The target is a nucleotidyltransferase from Verrucomicrobiota, possibly just one domain of it. The binder is an antibody Fv.

Target sequence: MKNKHTILQIIRGIEPEIRDFGVANLWMFGSAARDETIIHDVDFLVEFVDRPSFMAFMNLKFFLEEKIGMPVDLFTKQSCPDRFMRRIKSDLLHVA

Starting design: VH: QVQLKESGPGLVQPSQTLSLTCTVSGFSLTSPTVNWVRQATGRGLEWMGGVLTSSFILYNSALKSRLTITRDTSKSQVFLKMHSLQSEDTATYYCARFGYDTKNRLVKIDAWGQGTTVTVSS VL: DIQMTQSPASLSASLGETVTIECRASEDINGELAWYQQKPGKSPQLLIYNANILETGVPSRFSGSGSGTQYSLKINSLQSEDVASYFCQHLGLNQLTFGGGTKLELK

The two are predicted to dock like this:
Amino acid sequence: MKNKHTILQIIRGIEPEIRDFGVANLWMFGSAARDETIIHDVDFLVEFVDRPSFMAFMNLKFFLEEKIGMPVDLFTKQSCPDRFMRRIKSDLLHVA
Amino acid sequence: QVQLKESGPGLVQPSQTLSLTCTVSGFSLTSPTVNWVRQATGRGLEWMGGVLTSSFILYNSALKSRLTITRDTSKSQVFLKMHSLQSEDTATYYCARFGYDTKNRLVKIDAWGQGTTVTVSS
Amino acid sequence: DIQMTQSPASLSASLGETVTIECRASEDINGELAWYQQKPGKSPQLLIYNANILETGVPSRFSGSGSGTQYSLKINSLQSEDVASYFCQHLGLNQLTFGGGTKLELK
Repeated sequence: MKNKHTILQIIRGIEPEIRDFGVANLWMFGSAARDETIIHDVDFLVEFVDRPSFMAFMNLKFFLEEKIGMPVDLFTKQSCPDRFMRRIKSDLLHVA
Repeated sequence: QVQLKESGPGLVQPSQTLSLTCTVSGFSLTSPTVNWVRQATGRGLEWMGGVLTSSFILYNSALKSRLTITRDTSKSQVFLKMHSLQSEDTATYYCARFGYDTKNRLVKIDAWGQGTTVTVSS
Repeated sequence: DIQMTQSPASLSASLGETVTIECRASEDINGELAWYQQKPGKSPQLLIYNANILETGVPSRFSGSGSGTQYSLKINSLQSEDVASYFCQHLGLNQLTFGGGTKLELK
């Protein structure tokens, strides 16, 4: 299990590779962003520079899991209802 | 070794609900994920839906109103439930894995089950 | 929704020939395409992903090429075990779409 600080350091170290997937912005949210004592997975919200593709989305999800060593839930603004976005708004931490 | 195996009824009646199980071994459902594809006899392949992340399941828009995909990672199982069956739903149903090429950083569908044939007849 | 048009629908060729199967997308899919082989009575198996990358264990006589809306699968030096149906697939964000398939038979 990794904590918030360690996860953020990993993301900082792979930022160029994250951009190679066509990512404009990446936010962390949920238990990892709140730095909870036990973090089983890491939630990210992604915004792509251009229209997202299945390949860009799934490749990024698997890449982040590889680098972090923890399960990753990945969301786009298009895949989330407005109600869900309002719920996570206070947790959003811009990480890339 | 990676394996997927579909199971369920071979014969169902129209208007009933289909329930299929995909049991996997050789990998954990916590990362590689599973999708469903069907093939009517003598016809092409139709993607039905798949688990993309733990919280995100994508469905074929033509089937979305009557299709539910769920999973139980502790049992290494993915489930398909499809309501309001009709004769057009007669097909071989496959589950298949979304795998990842770490070297090229690319997702692929790299393993398929043997398939299970479902016949919808009155 | 993106349409995938595969041609020809069926093909007969002799051992040792080179065959080409085409797949056209209704819009630019940027190489996000896979090819599958399905032998009679068997499940599909991955041949090529990302338009041109050979899956591990696939013979080098298979190759994929193309860009934009036009993609091809080539089989050099056709072997008897290549008798199968072949499918292209676009992996799109909203849905994954297969081509209609090409049935390859020996003359």

The site combines a helical surface, including Phe54, Met58, Phe62 and Glu66, with a strand carrying Asp73 and some nearby loop residues. Binder residues take the prefix H: (heavy) or L: (light), target residues take none, and numbering is sequential along each chain. All structures and outcomes here are computed, not measured.

## H:F56L

H:Phe56, in CDR-H2, rests against Phe57 and Ser79. Can leucine do the same job?

This design is a poorer predicted binder than the start. Leucine keeps Phe57 but loses Ser79, perhaps because it covers less surface than the ring.

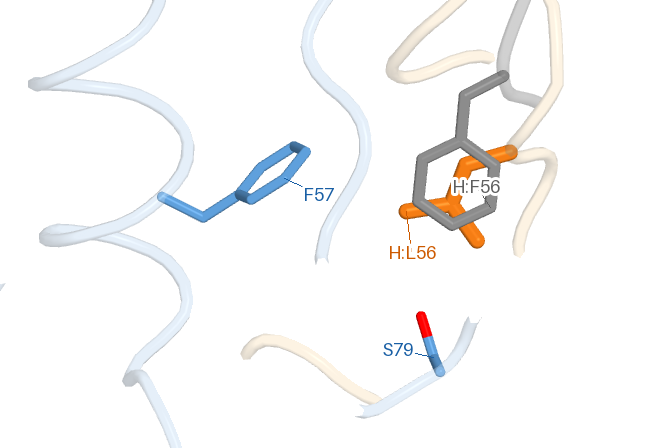
H:F56L beside Phe57 and Ser79, with the old side chain gray, the new one orange and target residues blue. Each close-up shows one of several predicted models, with close polar atoms joined by dashes; the text goes by what most predictions agree on, which may be fewer bonds.

## H:T33E

H:Thr33, in CDR-H1, only grazes Met58 and Lys61. What would a negative charge do here?

Predicted binding is weaker. Glutamate forms a salt bridge with Lys61 but also sits near Glu65, and H:Ser31 loses its hydrogen bond to Glu65. Repulsion may outweigh the new attraction.

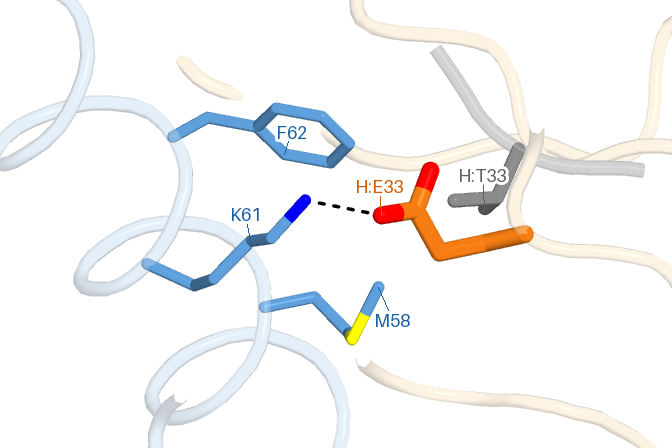
H:T33E with Met58, Lys61 and Phe62.

## H:S55G/H:Y100P

H:Ser55 touches Phe75 and makes a backbone hydrogen bond with Asp73, while H:Tyr100, in CDR-H3, lies against Phe62. How do glycine and proline fare?

The design ranks far lower, and the model cannot place it reliably. Lost packing or altered loop shapes could be responsible, through either mutation.

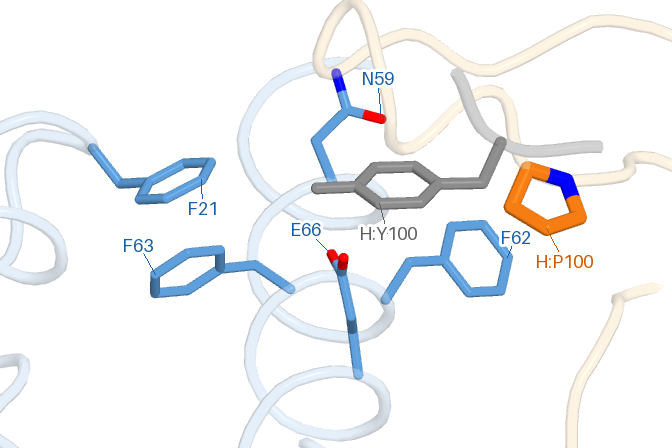
H:Y100P with Phe21, Asn59, Phe62, Phe63 and Glu66.

## H:F98D

H:Phe98, in CDR-H3, meets Phe54. Does aspartate suit this spot?

The mutation is predicted to impair binding. Aspartate hardly reaches Phe54, Met58 or Phe62, and CDR-H2 loses contacts with Phe57 and Lys61. A short, charged side chain probably matches this oily patch poorly.

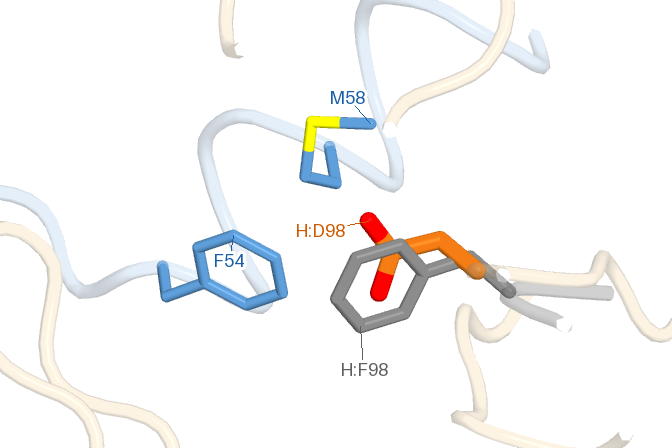
H:F98D with Phe54 and Met58.

## H:P32T/H:S54Q

H:Pro32 has no lasting target contact, and H:Ser54 hydrogen-bonds to Asp73. What follows from threonine and glutamine?

The ranking is about the same, so the starting design stays. H:Thr32 also makes no stable contact. H:Gln54 keeps the backbone bond to Asp73 and trades the side-chain bond for packing, suggesting that the serine hydroxyl is dispensable.

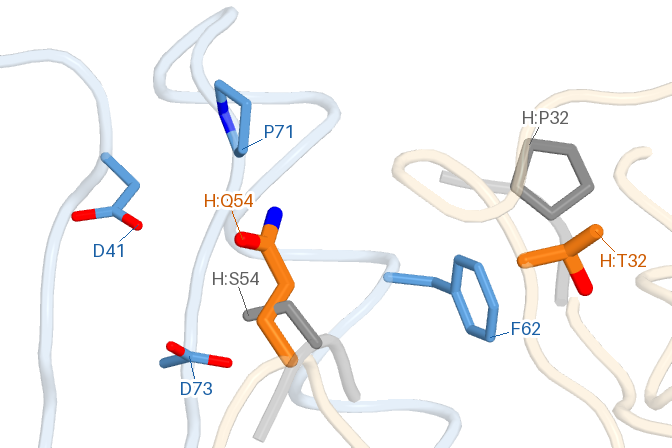
H:P32T/H:S54Q with Asp41, Phe62, Pro71 and Asp73.

## H:R105Y/L:I29V

H:Arg105, in CDR-H3, touches Phe63 and makes a backbone hydrogen bond with Asn59, but lies near the similarly charged Lys67. L:Ile29 has no regular contact. How do tyrosine and valine compare?

This design is less likely to bind, by the model. The pose shifts, H:Tyr105 just brushes Met55 and Asn59, and L:Val29 stays out of contact. Lost anchoring at H:105 may outweigh any relief of repulsion, though neither mutation is isolated.

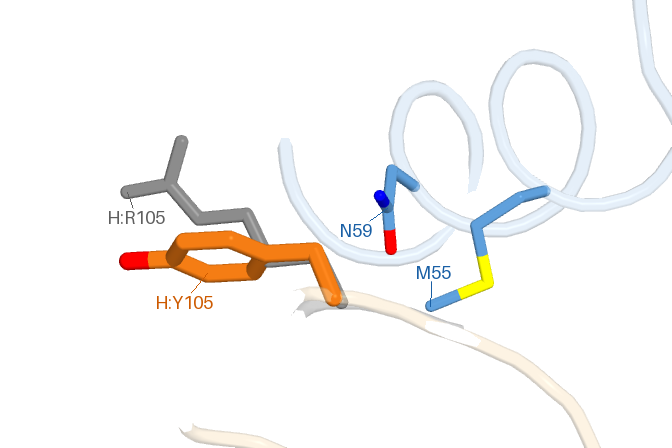
H:R105Y with Met55 and Asn59, the old binder overlaid on the new pose.

## L:L93F

L:Leu93, in CDR-L3, lies against Pro52, Ser53 and Phe54. What happens with an aromatic ring?

Predicted binding is stronger, making this the best design so far. Phenylalanine keeps those contacts and reaches Phe57, while H:Phe98 gains Met58. The larger ring probably fills this hydrophobic corner more fully.

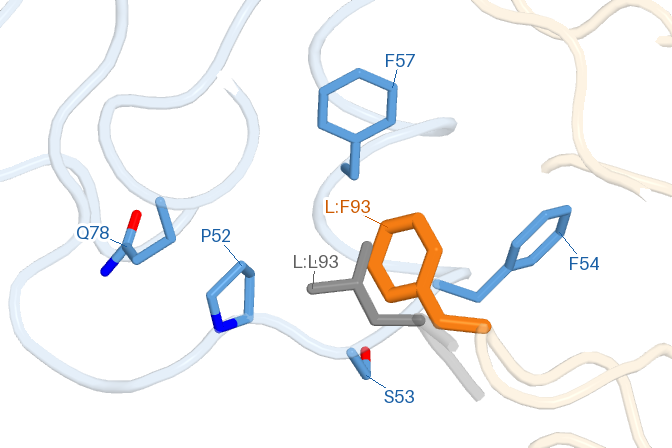
L:L93F with Pro52, Ser53, Phe54, Phe57 and Gln78.

## H:F56Y/L:F93V

H:Phe56 and L:Phe93 both touch Phe57, and the latter also covers Pro52 through Phe54. Can tyrosine and valine stand in?

The result is a much poorer predicted binder, so both phenylalanines stay. H:Tyr56 makes no lasting contact and L:Val93 retains only Ser53. Uncovering Phe57 from both sides is a plausible cause, with each mutation's share unknown.

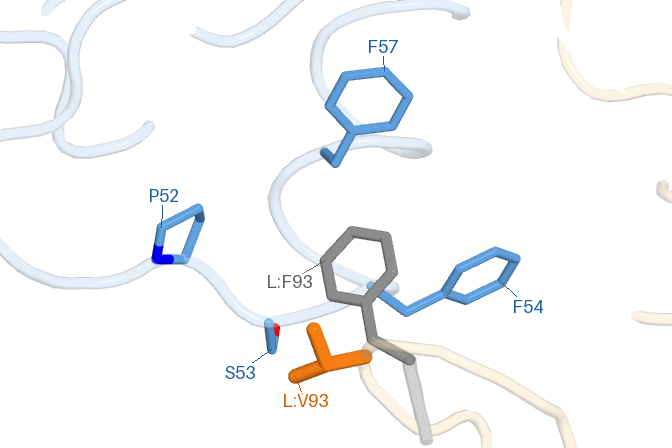
L:F93V with Pro52, Ser53, Phe54 and Phe57.

## H:Y100S/H:T102S

In CDR-H3, H:Tyr100 now spans Phe62 and Phe63, and H:Thr102 touches Glu66. What do serines do here?

Predicted binding is far weaker, and the model finds no dependable placement. Serine cannot cover aromatic neighbours as tyrosine does, but losing threonine's methyl group may matter too.

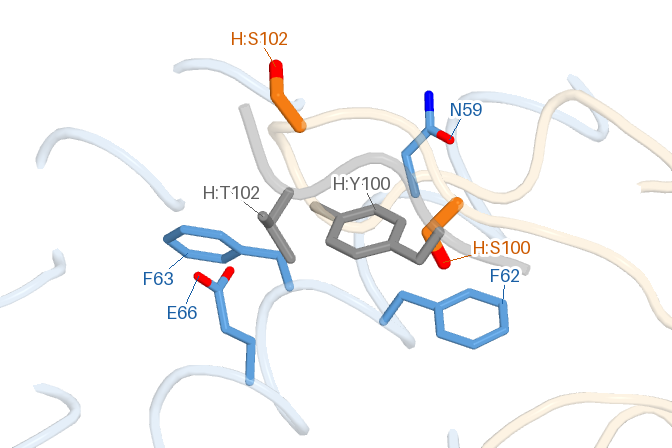
H:Y100S/H:T102S overlaid on the earlier design's pose, with Asn59, Phe62, Phe63 and Glu66.

## H:S54R/H:R105K

H:Ser54 makes a backbone hydrogen bond with Asp73, and H:Arg105 now lies against Glu17, Phe21 and Phe63. How do arginine and lysine, respectively, change things?

The design ranks higher, and both mutations join L:L93F. H:Arg54 keeps the backbone bond and forms salt bridges with Asp41, Asp43 and Asp73. H:Lys105 pairs with Glu17 while still touching both rings. Either charge match could explain the gain.

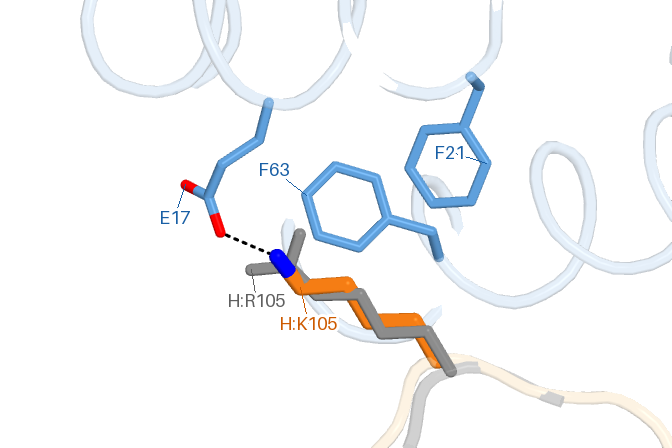
H:R105K with Glu17, Phe21 and Phe63.

## H:R54P/L:N94P

H:Arg54 engages that aspartate cluster, whereas L:Asn94, in CDR-L3, has no stable contact. What does proline at each position bring?

The pair is predicted to improve binding, and both prolines are carried forward. H:Pro54 merely rests against Asp73, without the salt bridges or backbone bond, and L:Pro94 remains out of contact. The contacts do not explain the gain. Proline may stiffen either loop in a useful shape.

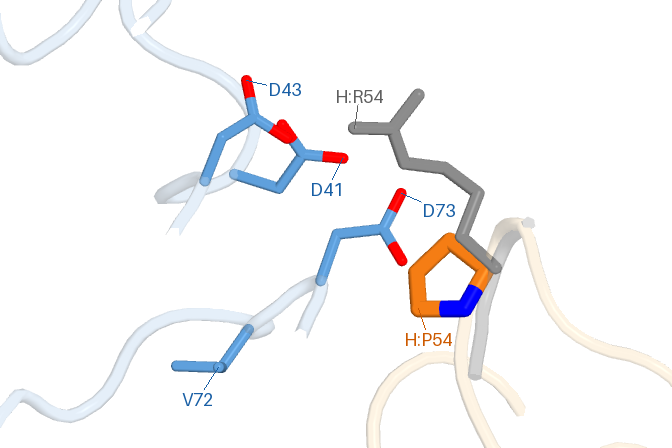
H:R54P with Asp41, Asp43, Val72 and Asp73.

## H:T102K/H:V107S

H:Thr102 touches Glu66. H:Val107, also in CDR-H3, nestles among Met55, Met58 and Phe62, with a backbone hydrogen bond to Asn59. Do lysine and serine fit?

This design ranks far below the best design so far. H:Lys102 touches Glu66 without forming a salt bridge. H:Ser107 adds a hydrogen bond to Asn59 but loses both methionines. That may be a bad exchange, although the lysine could also contribute.

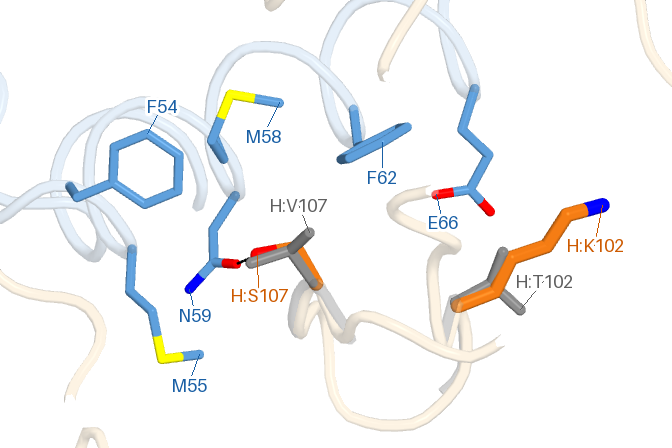
H:T102K/H:V107S with Phe54, Met55, Met58, Asn59, Phe62 and Glu66.

## H:T30H/H:S31A

In CDR-H1, H:Thr30 skims Glu65 and Pro71, while H:Ser31 hydrogen-bonds to Glu65 and, through backbone, to Lys61. What comes of histidine and alanine?

Predicted binding is essentially unchanged, and the pair is not kept. Neither new residue holds a contact, which suggests that these hydrogen bonds contribute little.

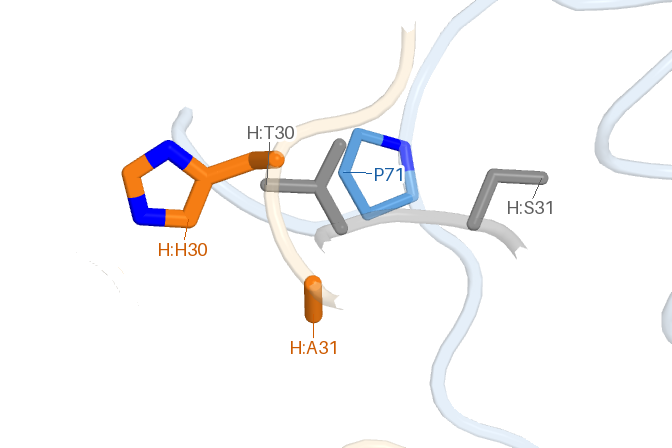
H:T30H/H:S31A near Pro71, the old binder overlaid on the new pose.

## H:K105Y/L:F93M

H:Lys105 pairs with Glu17 and touches Phe21 and Phe63, while L:Phe93 now covers Ser53 and Phe54. How do tyrosine and methionine perform?

The design is a poorer predicted binder. H:Tyr105 meets Phe63 and Glu66 but gives up Glu17 and Phe21, and L:Met93 keeps only Phe54. Either loss could account for the decline.

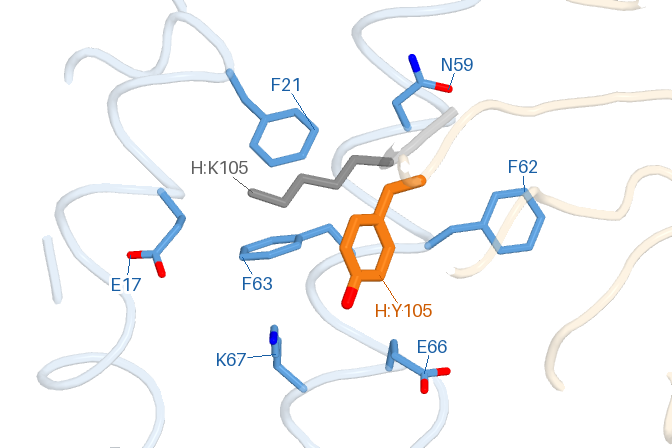
H:K105Y with Glu17, Phe21, Asn59, Phe62, Phe63, Glu66 and Lys67.

## H:S31N/H:T102N

H:Ser31 bonds to Lys61 and Glu65, and H:Thr102 leans on Glu66. What if both become asparagine?

By the model, this design is much less likely to bind. H:Asn31 scarcely reaches Lys61, while H:Asn102 gains a hydrogen bond to Glu66. The contacts leave so large a drop unexplained. Since H:Ser31's bonds seemed dispensable earlier, suspicion falls on replacing H:Thr102, though asparagine may also fit badly at H:31.

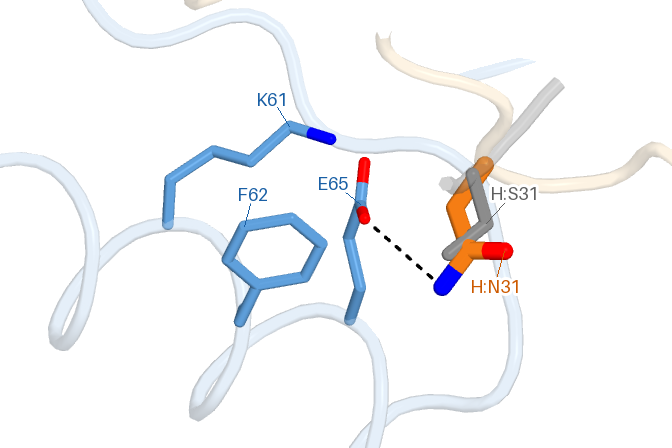
H:S31N with Lys61, Phe62 and Glu65.

## What this target wants

The best design overall carries H:S54P/H:R105K/L:L93F/L:N94P. It ranks far above the start, and its interface is predicted with confidence.

Its sequence: VH: QVQLKESGPGLVQPSQTLSLTCTVSGFSLTSPTVNWVRQATGRGLEWMGGVLTPSFILYNSALKSRLTITRDTSKSQVFLKMHSLQSEDTATYYCARFGYDTKNKLVKIDAWGQGTTVTVSS VL: DIQMTQSPASLSASLGETVTIECRASEDINGELAWYQQKPGKSPQLLIYNANILETGVPSRFSGSGSGTQYSLKINSLQSEDVASYFCQHLGFPQLTFGGGTKLELK

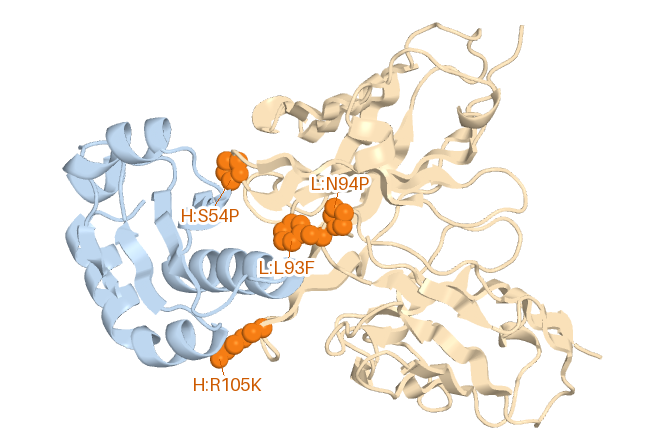
The whole final complex, with the target pale blue, the binder pale orange and side chains that differ from the start as orange spheres.

The predictions favor hydrophobic coverage of the helical surface from Phe54 to Phe63. Phenylalanine is preferred to leucine at H:56 and L:93, and to aspartate at H:98. H:Tyr100 and H:Val107 also appear to carry this surface, though they were only changed alongside other residues.

At the edges, the favored design has lysine at H:105, which suits both Glu17 and the neighbouring rings, and H:Thr53 and H:Ser55 hydrogen-bonding to Asp73. H:54 accepts varied side chains, and proline there ranks highest when paired with L:Pro94. H:Thr102 seems worth keeping, since every pair that replaced it ranked far lower.

The predictions argue against shrinking the hydrophobic side chains or making them polar, against glutamate at H:33 near Glu65, and, less certainly, against tyrosine at H:105. An added salt bridge or hydrogen bond is not, by itself, a sign of stronger predicted binding.